The target was ribulose-5-phosphate 4-epimerase/fuculose-1-phosphate aldolase from Actinomycetes.

Target sequence: MSPTGEQRSREELANAARSLFSRGLTHGSTGNVSVRSGEQILVTPTGVSLGRVEPDALSVIDAAGRHIDGPAPTKEAFLHAAVLRARPDANAVVHTHSTYSAAVSDLEARYPAVAVTR

Starting nanobody, numbered sequentially along the chain: QVQLVESGGGPVEAGGSLRLSCAASGRTSDDLIMAWFRQAPGKEREFLSVLLLIDGATSIADSVKGRFTMSRDPAKITVYLQMNGLKPEDTAVYYCAAGRIGSPSPSLYGDGYTDWGQGTQVTVSS

Here is the predicted structure of the unmutated complex.
Amino acid sequence: MSPTGEQRSREELANAARSLFSRGLTHGSTGNVSVRSGEQILVTPTGVSLGRVEPDALSVIDAAGRHIDGPAPTKEAFLHAAVLRARPDANAVVHTHSTYSAAVSDLEARYPAVAVTR
Amino acid sequence: QVQLVESGGGPVEAGGSLRLSCAASGRTSDDLIMAWFRQAPGKEREFLSVLLLIDGATSIADSVKGRFTMSRDPAKITVYLQMNGLKPEDTAVYYCAAGRIGSPSPSLYGDGYTDWGQGTQVTVSS
């Protein structure tokens, strides 16, 4: 992935995370999001609210979910990587709490390249 | 629905080993995610390990890495937790759980696992 392509992915992830937070789809520091970046995966760090995610403060994991660079990733990193391996048509994974089933279905309908976990 | 039956628990001396089994039956398929959890009296349920049936990939919690290993029967639908170097603090009820890769997939920490076993007691004596 070129540096420009990675930066765009970082901005997209941060924007998506803030959007999920502003819509009330996450609470406090719950929820996490990942996106493909070349052969690697960008993912939200552990303990950070989706409303506060910054593009330059994202974690990098490999296809197996192993931490490569950046801050410690979400504890869900293994599952994010696993979902992306199982769904080659998905570019991103969003984890939200299970109590928002209707909002989850709407998110998937709006963003067809996004896999959602709860 | 998937029915899960744990076995292999029991008393063991500190430093010993046990192998737990979880047999899955019912509506099983390659998209299952199977996990081990434990709960000691007065403590919250703790994630231990997860295995994806589709490719056999596993992850293990840092607290037991190097001592516990999750694996599966090559014929599928049975997973194992090999526990070595057991300590009294490993005393707990051990649970098998299952969910599916899908919308939504389960989280690692218990949210979204739709099927749970009854648990098997492990008691580690000094």

All structures and binding outcomes described here were computed, and none was measured experimentally.

The first candidate, L52Y+I101P+S103A+G112K, was predicted to bind worse than the starting design, which remained the baseline. In CDR2 of the binder, L52 had rested against the target's helical residues F78 and A82, while the mutated CDR3 residues had only grazed the target. The candidate could not be placed reliably on the target, so no single mutation could be blamed.

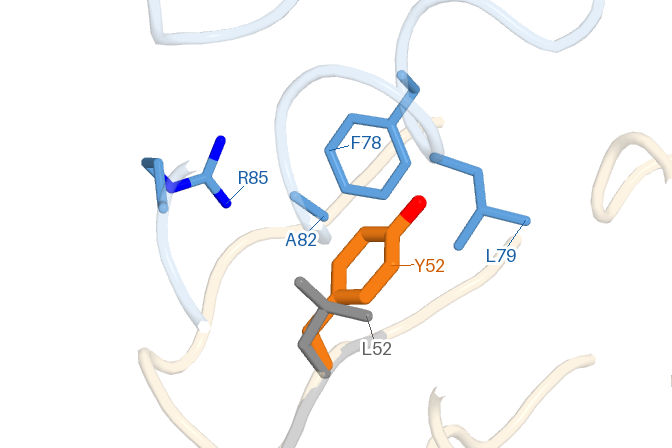
L52Y overlaid on the baseline pose near target F78, L79, A82 and R85, with the old side chain gray, the new one orange and target residues blue. Dashes in these pictures mark polar contacts in a single prediction; the text goes by what most predictions agree on, which may be fewer bonds.

P106S, in CDR3, was predicted to impair binding. The proline had made only glancing contact with target L79 and R118, yet with serine the binding mode became uncertain. Proline restricts the backbone, so its contribution may have been to hold the loop in shape.

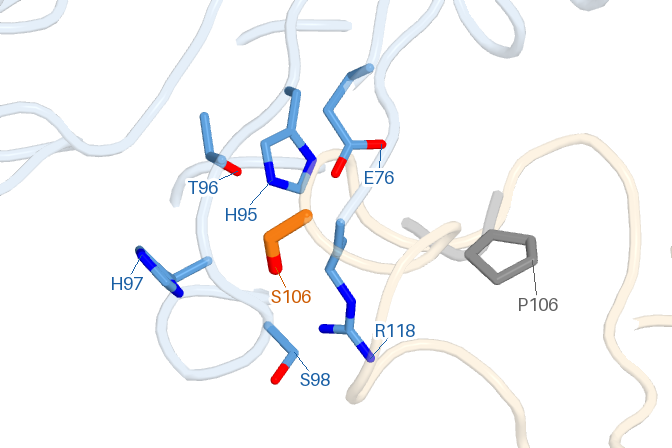
P106S overlaid on the baseline pose, with target E76, H95, H97 and R118.

The candidate T58Y+L108K scored below the baseline and gave no dependable model of the complex. T58, in CDR2, had merely brushed target F78. L108, in CDR3, had lain against target E76 and L79 and formed a backbone hydrogen bond to E76. Lysine could in principle pair with that glutamate, but it is a poor substitute for leucine beside a nonpolar side chain. Either mutation could have been responsible.

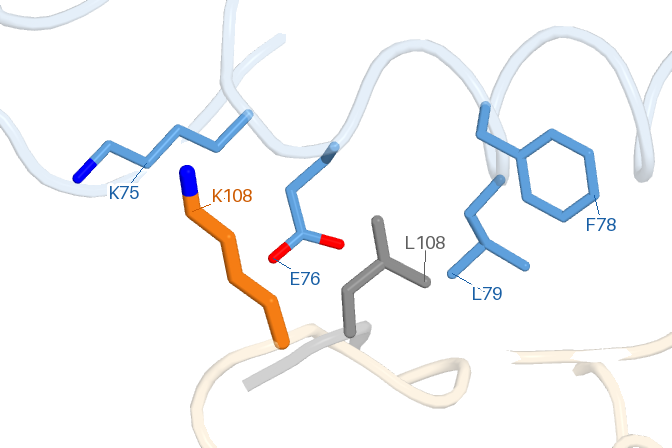
L108K overlaid on the baseline pose, with target K75, E76, F78 and L79.

For L52N+G112A, predicted affinity was lower, and the binder's placement was again unresolved. Asparagine put a polar amide where leucine had covered target F78 and A82, a plausible cost. Alanine, however, also removed the flexibility of a CDR3 glycine at the fringe of target R118.

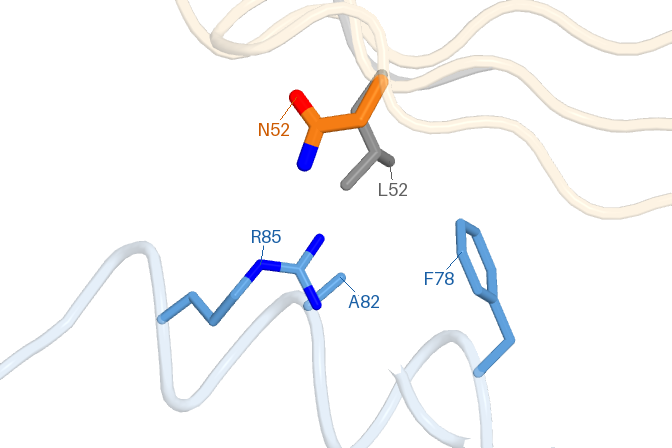
L52N overlaid on the baseline pose, with target F78, A82 and R85.

L52V was predicted to improve binding and became the baseline. Valine kept the contact with target F78 and gave up the one with A82. The contacts alone did not explain the gain, although a compact, branched hydrocarbon may have fitted more comfortably beside the aromatic ring.

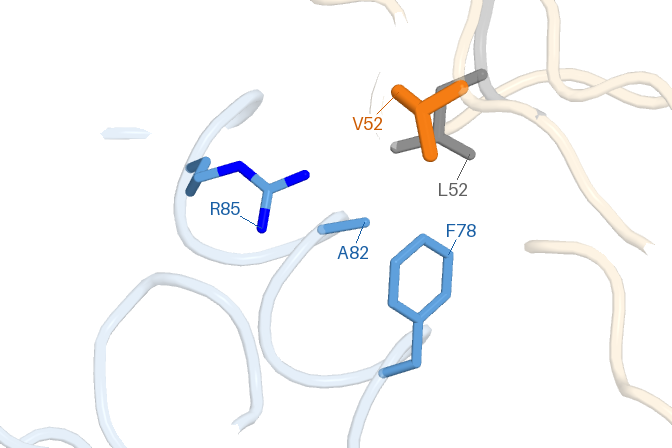
L52V beside target F78, A82 and R85.

P104V+P106S was predicted to be severely damaging. Both CDR3 prolines had been marginal to the baseline interface, P104 near target V116 and R118, and P106 near L79. Without them, no reliable binding mode emerged. Since P106S had already fared poorly alone, the result said little about valine at 104.

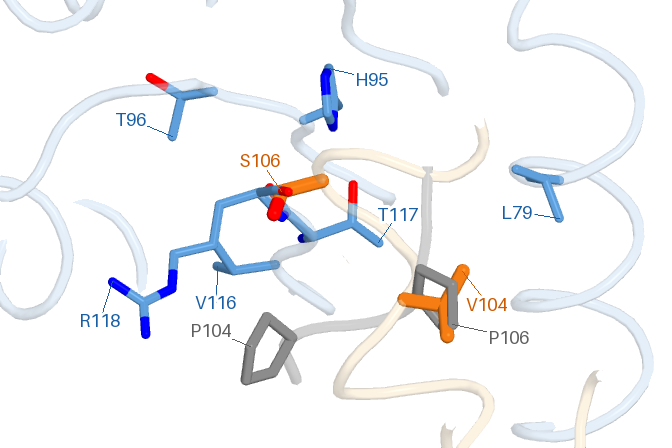
P104V+P106S overlaid on the baseline pose, with target L79, H95, V116 and R118.

The candidate L53M+L108E scored far below the baseline, with its position on the target left uncertain. L53, in CDR2, had made no persistent contact, whereas L108 had nestled against target K75, E76 and L79. Replacing that leucine with a negative charge near E76 was the more obvious liability, though the pair did not isolate it.

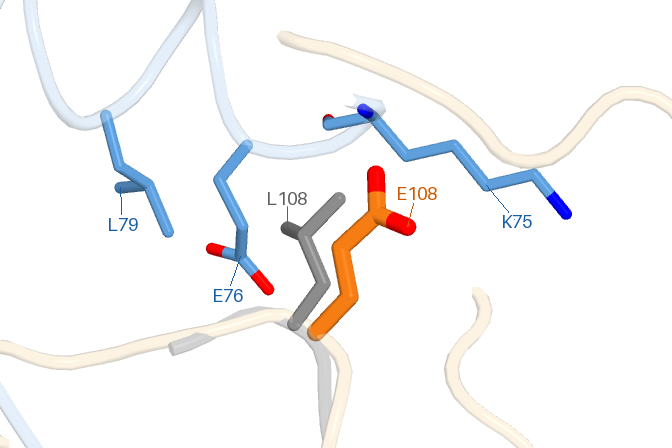
L108E overlaid on the baseline pose, with target K75, E76 and L79.

V52Q+T58S+I101V+D111Q was predicted to bind worse. The binder shifted, and Q52 met target A82 in place of F78. S58 lost its predecessor's faint touch on F78, and Q111 kept only a trace of the contact with target R118. V101 extended its contacts from target A86 to A82 and V83 as well. Elsewhere, binder A57 and S59 left F78, and L108 lost its backbone hydrogen bond to E76. The broader contact at 101 apparently could not offset the retreat of CDR2 from F78.

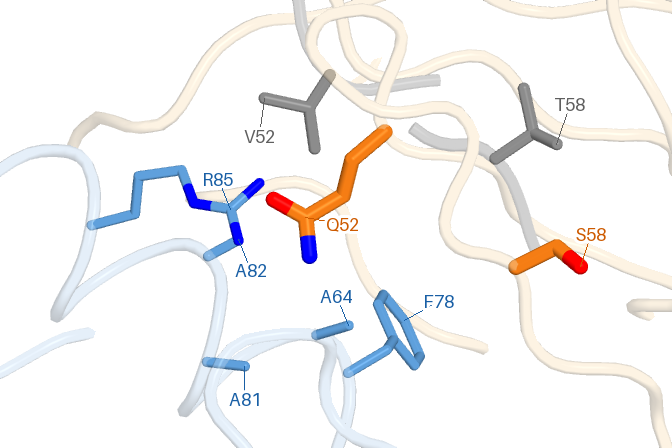
V52Q and T58S near target A64, F78, A82 and R85.

P106S, now on the baseline carrying V52, was predicted to impair binding severely. Once more, replacing a residue that only skimmed target L79 left the complex poorly defined. This supported a structural role for the proline and showed that P106S alone could account for the result of P104V+P106S.

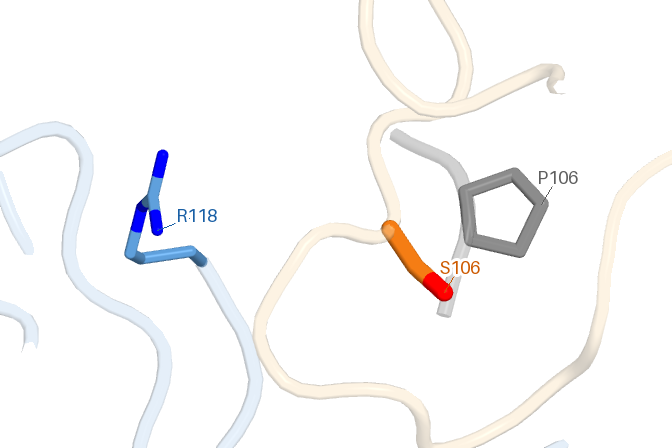
P106S shown with target R118.

With T58L, predicted affinity was much lower. Threonine had been at the very edge of target F78, and the leucine candidate had no trustworthy placement, so contacts offered little explanation. A larger, wholly nonpolar side chain may have disturbed the CDR2 segment whose neighboring residues, 57 and 59, met the ring.

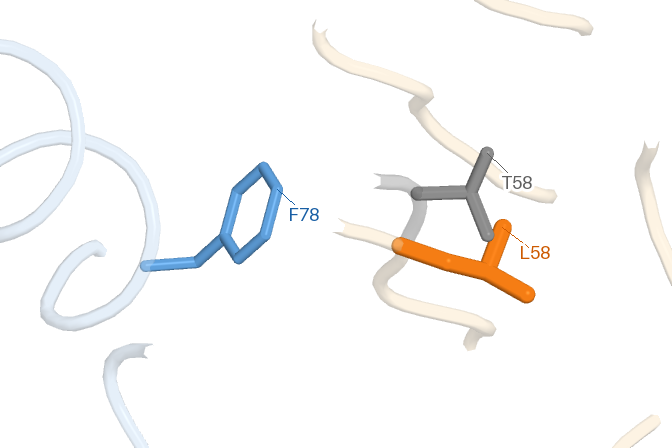
T58L shown with target F78.

A57I+G102F was predicted to be advantageous and was carried forward. In CDR2, alanine had reached only target F78, while isoleucine also reached A64 and R85. In CDR3, a glycine that scarcely met target R87 and V116 became a phenylalanine lying against V83, A86 and R87. Both mutations added nonpolar surface, suited to these hydrophobic residues and to the hydrocarbon stems of the arginines, but their contributions could not be separated.

The binder also shifted. Its L108 gained contact with target F78, and its Y109 settled against K75 and hydrogen-bonded to that residue's backbone. In exchange, I101 left target A86, and L108 lost both its contact and its hydrogen bond with E76.

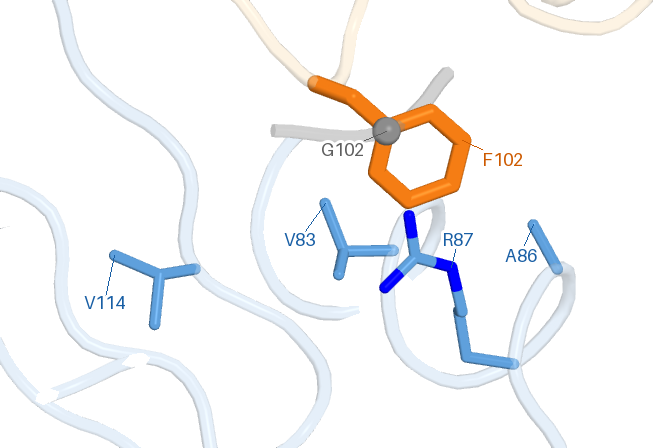
G102F among target V83, A86, R87 and V114.

L108E, on this new baseline, was predicted to bind worse. Leucine had leaned on target F78, whereas glutamate only grazed K75 and formed no salt bridge with it. Binder I57 also lost F78, and Y109 lost its hydrogen bond to the K75 backbone. Together with the earlier lysine and glutamate candidates, this suggested that position 108 needed a hydrophobic side chain despite the charged target residues nearby.

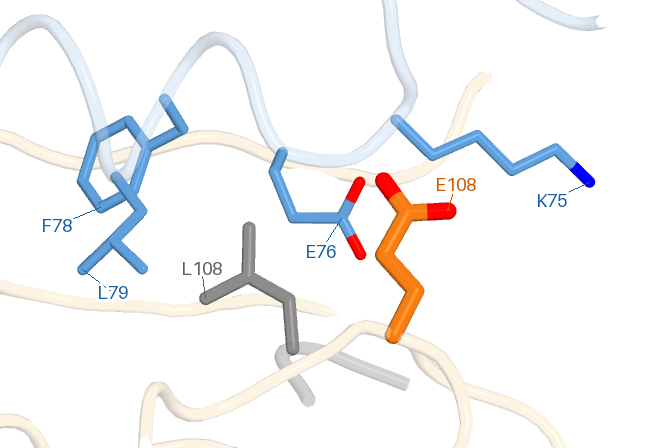
L108E near target K75, E76, F78 and L79.

The CDR3 mutation S105L scored below the baseline. Serine had lightly touched target L79, H95 and T117. Leucine made firmer contact with T117, but the hydrogen bond from binder Y109 to the K75 backbone disappeared. The extra bulk may have displaced the loop, so that a local gain cost an interaction farther along it.

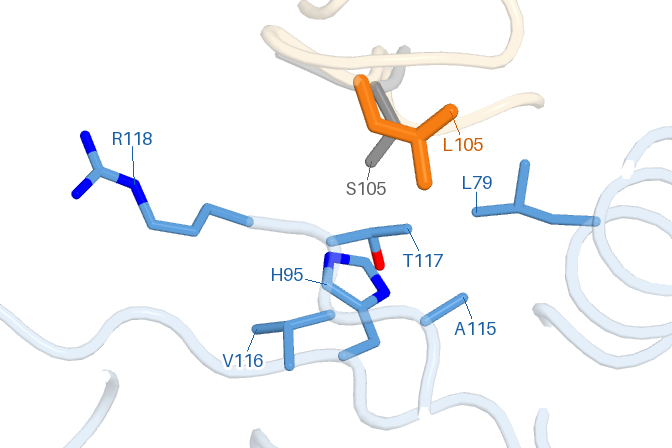
S105L near target L79, H95, V116 and T117.

T58S+G99D+R100D+P104V was predicted to bind better and became the baseline. S58 skimmed target F78 as threonine had, and CDR3 positions 99 and 100 had no lasting target contact before or after. At 104, where proline no longer made steady contact, valine reached target L79, a good hydrophobic match. Binder D31, in CDR1, gained a salt bridge with target R87, while F102 lost A86. The aspartates made the binder more negative, which might have suited a surface bearing R85 and R87, but no mutation could be credited individually.

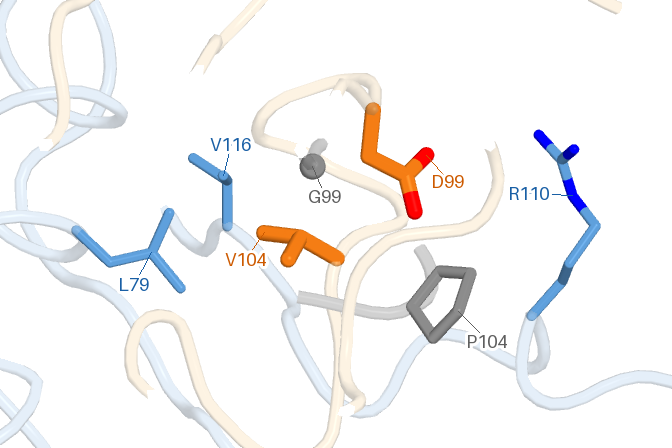
P104V and G99D, with target L79, R110 and V116.

For I57A+V104L, predicted affinity was far lower. Alanine at 57 retained target F78 but surrendered A64 and R85, and leucine at 104 failed to hold the contact with L79 despite being larger than valine. Both sites lost contacts, which suggested that shape mattered as well as hydrophobicity, though the cost could not be divided between them.

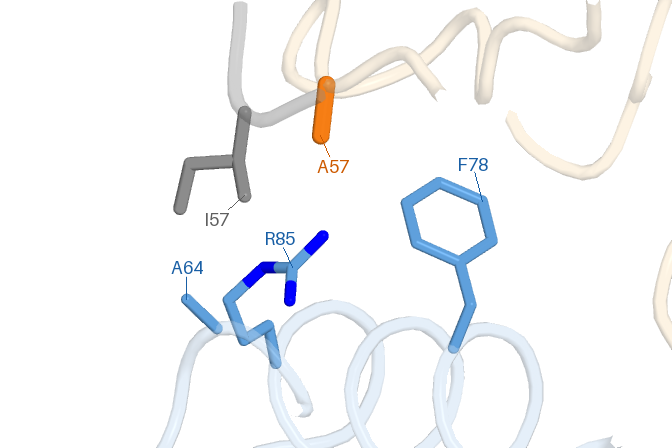
I57A beside target A64, F78 and R85.

V50F+F102Y was predicted to be strongly damaging. V50, in CDR2, had sat against target F78, and F102 against V83 and R87. The candidate yielded no reliable arrangement of the complex. A ring at 50 might have crowded F78, or the added hydroxyl at 102 might have been hard to accommodate beside V83.

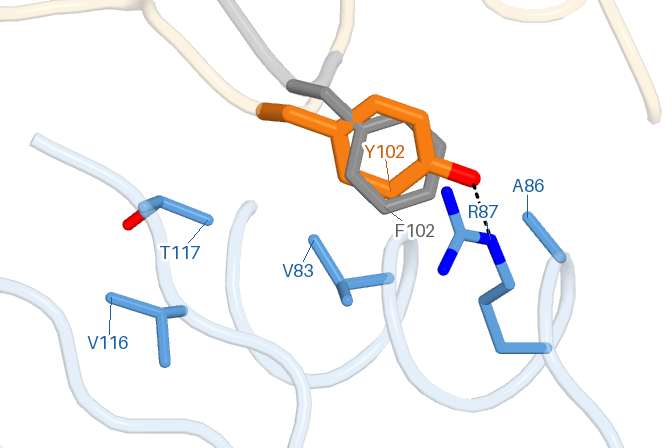
F102Y with target V83, A86, R87 and V116.

The best design overall carried L52V+A57I+T58S+G99D+R100D+G102F+P104V. It was predicted to bind far better than the starting nanobody, with moderate confidence in the modelled interface.

Final sequence: QVQLVESGGGPVEAGGSLRLSCAASGRTSDDLIMAWFRQAPGKEREFLSVLVLIDGISSIADSVKGRFTMSRDPAKITVYLQMNGLKPEDTAVYYCAADDIFSVSPSLYGDGYTDWGQGTQVTVSS

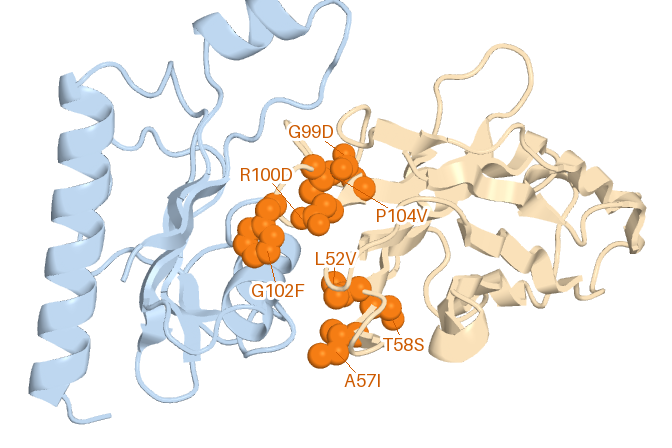
The final complex, with the target pale blue, the binder pale orange and side chains that differ from the start shown as orange spheres.

The predictions favored a binder that covered the target's hydrophobic helical surface at F78, L79, A82 and V83. Target F78 was the center, surrounded by binder V50, V52, I57, S59 and L108. The preferred side chains there were mostly aliphatic: a compact valine at 52, an isoleucine at 57 that also reached A64 and R85, and a leucine at 108. In CDR3, V104 and L108 covered target L79, I101 met A82 and V83, and the aromatic F102 lay against V83 and R87. The choices at 57, 102 and 104 were supported only in combination with other mutations.

Around this core, the favored design placed acidic residues opposite the target's arginines, D55 with R85 and D31 with R87. Binder S107 and the L108 backbone hydrogen-bonded to target E76, and Y109 to the backbone of K75. The predictions also favored keeping proline at 106 and small polar residues at 58 and 105, although these touched the target only lightly. They argued against charge at 108, serine at 106 and added bulk at 58 or 105, and, less directly, against polar or aromatic replacements at 52.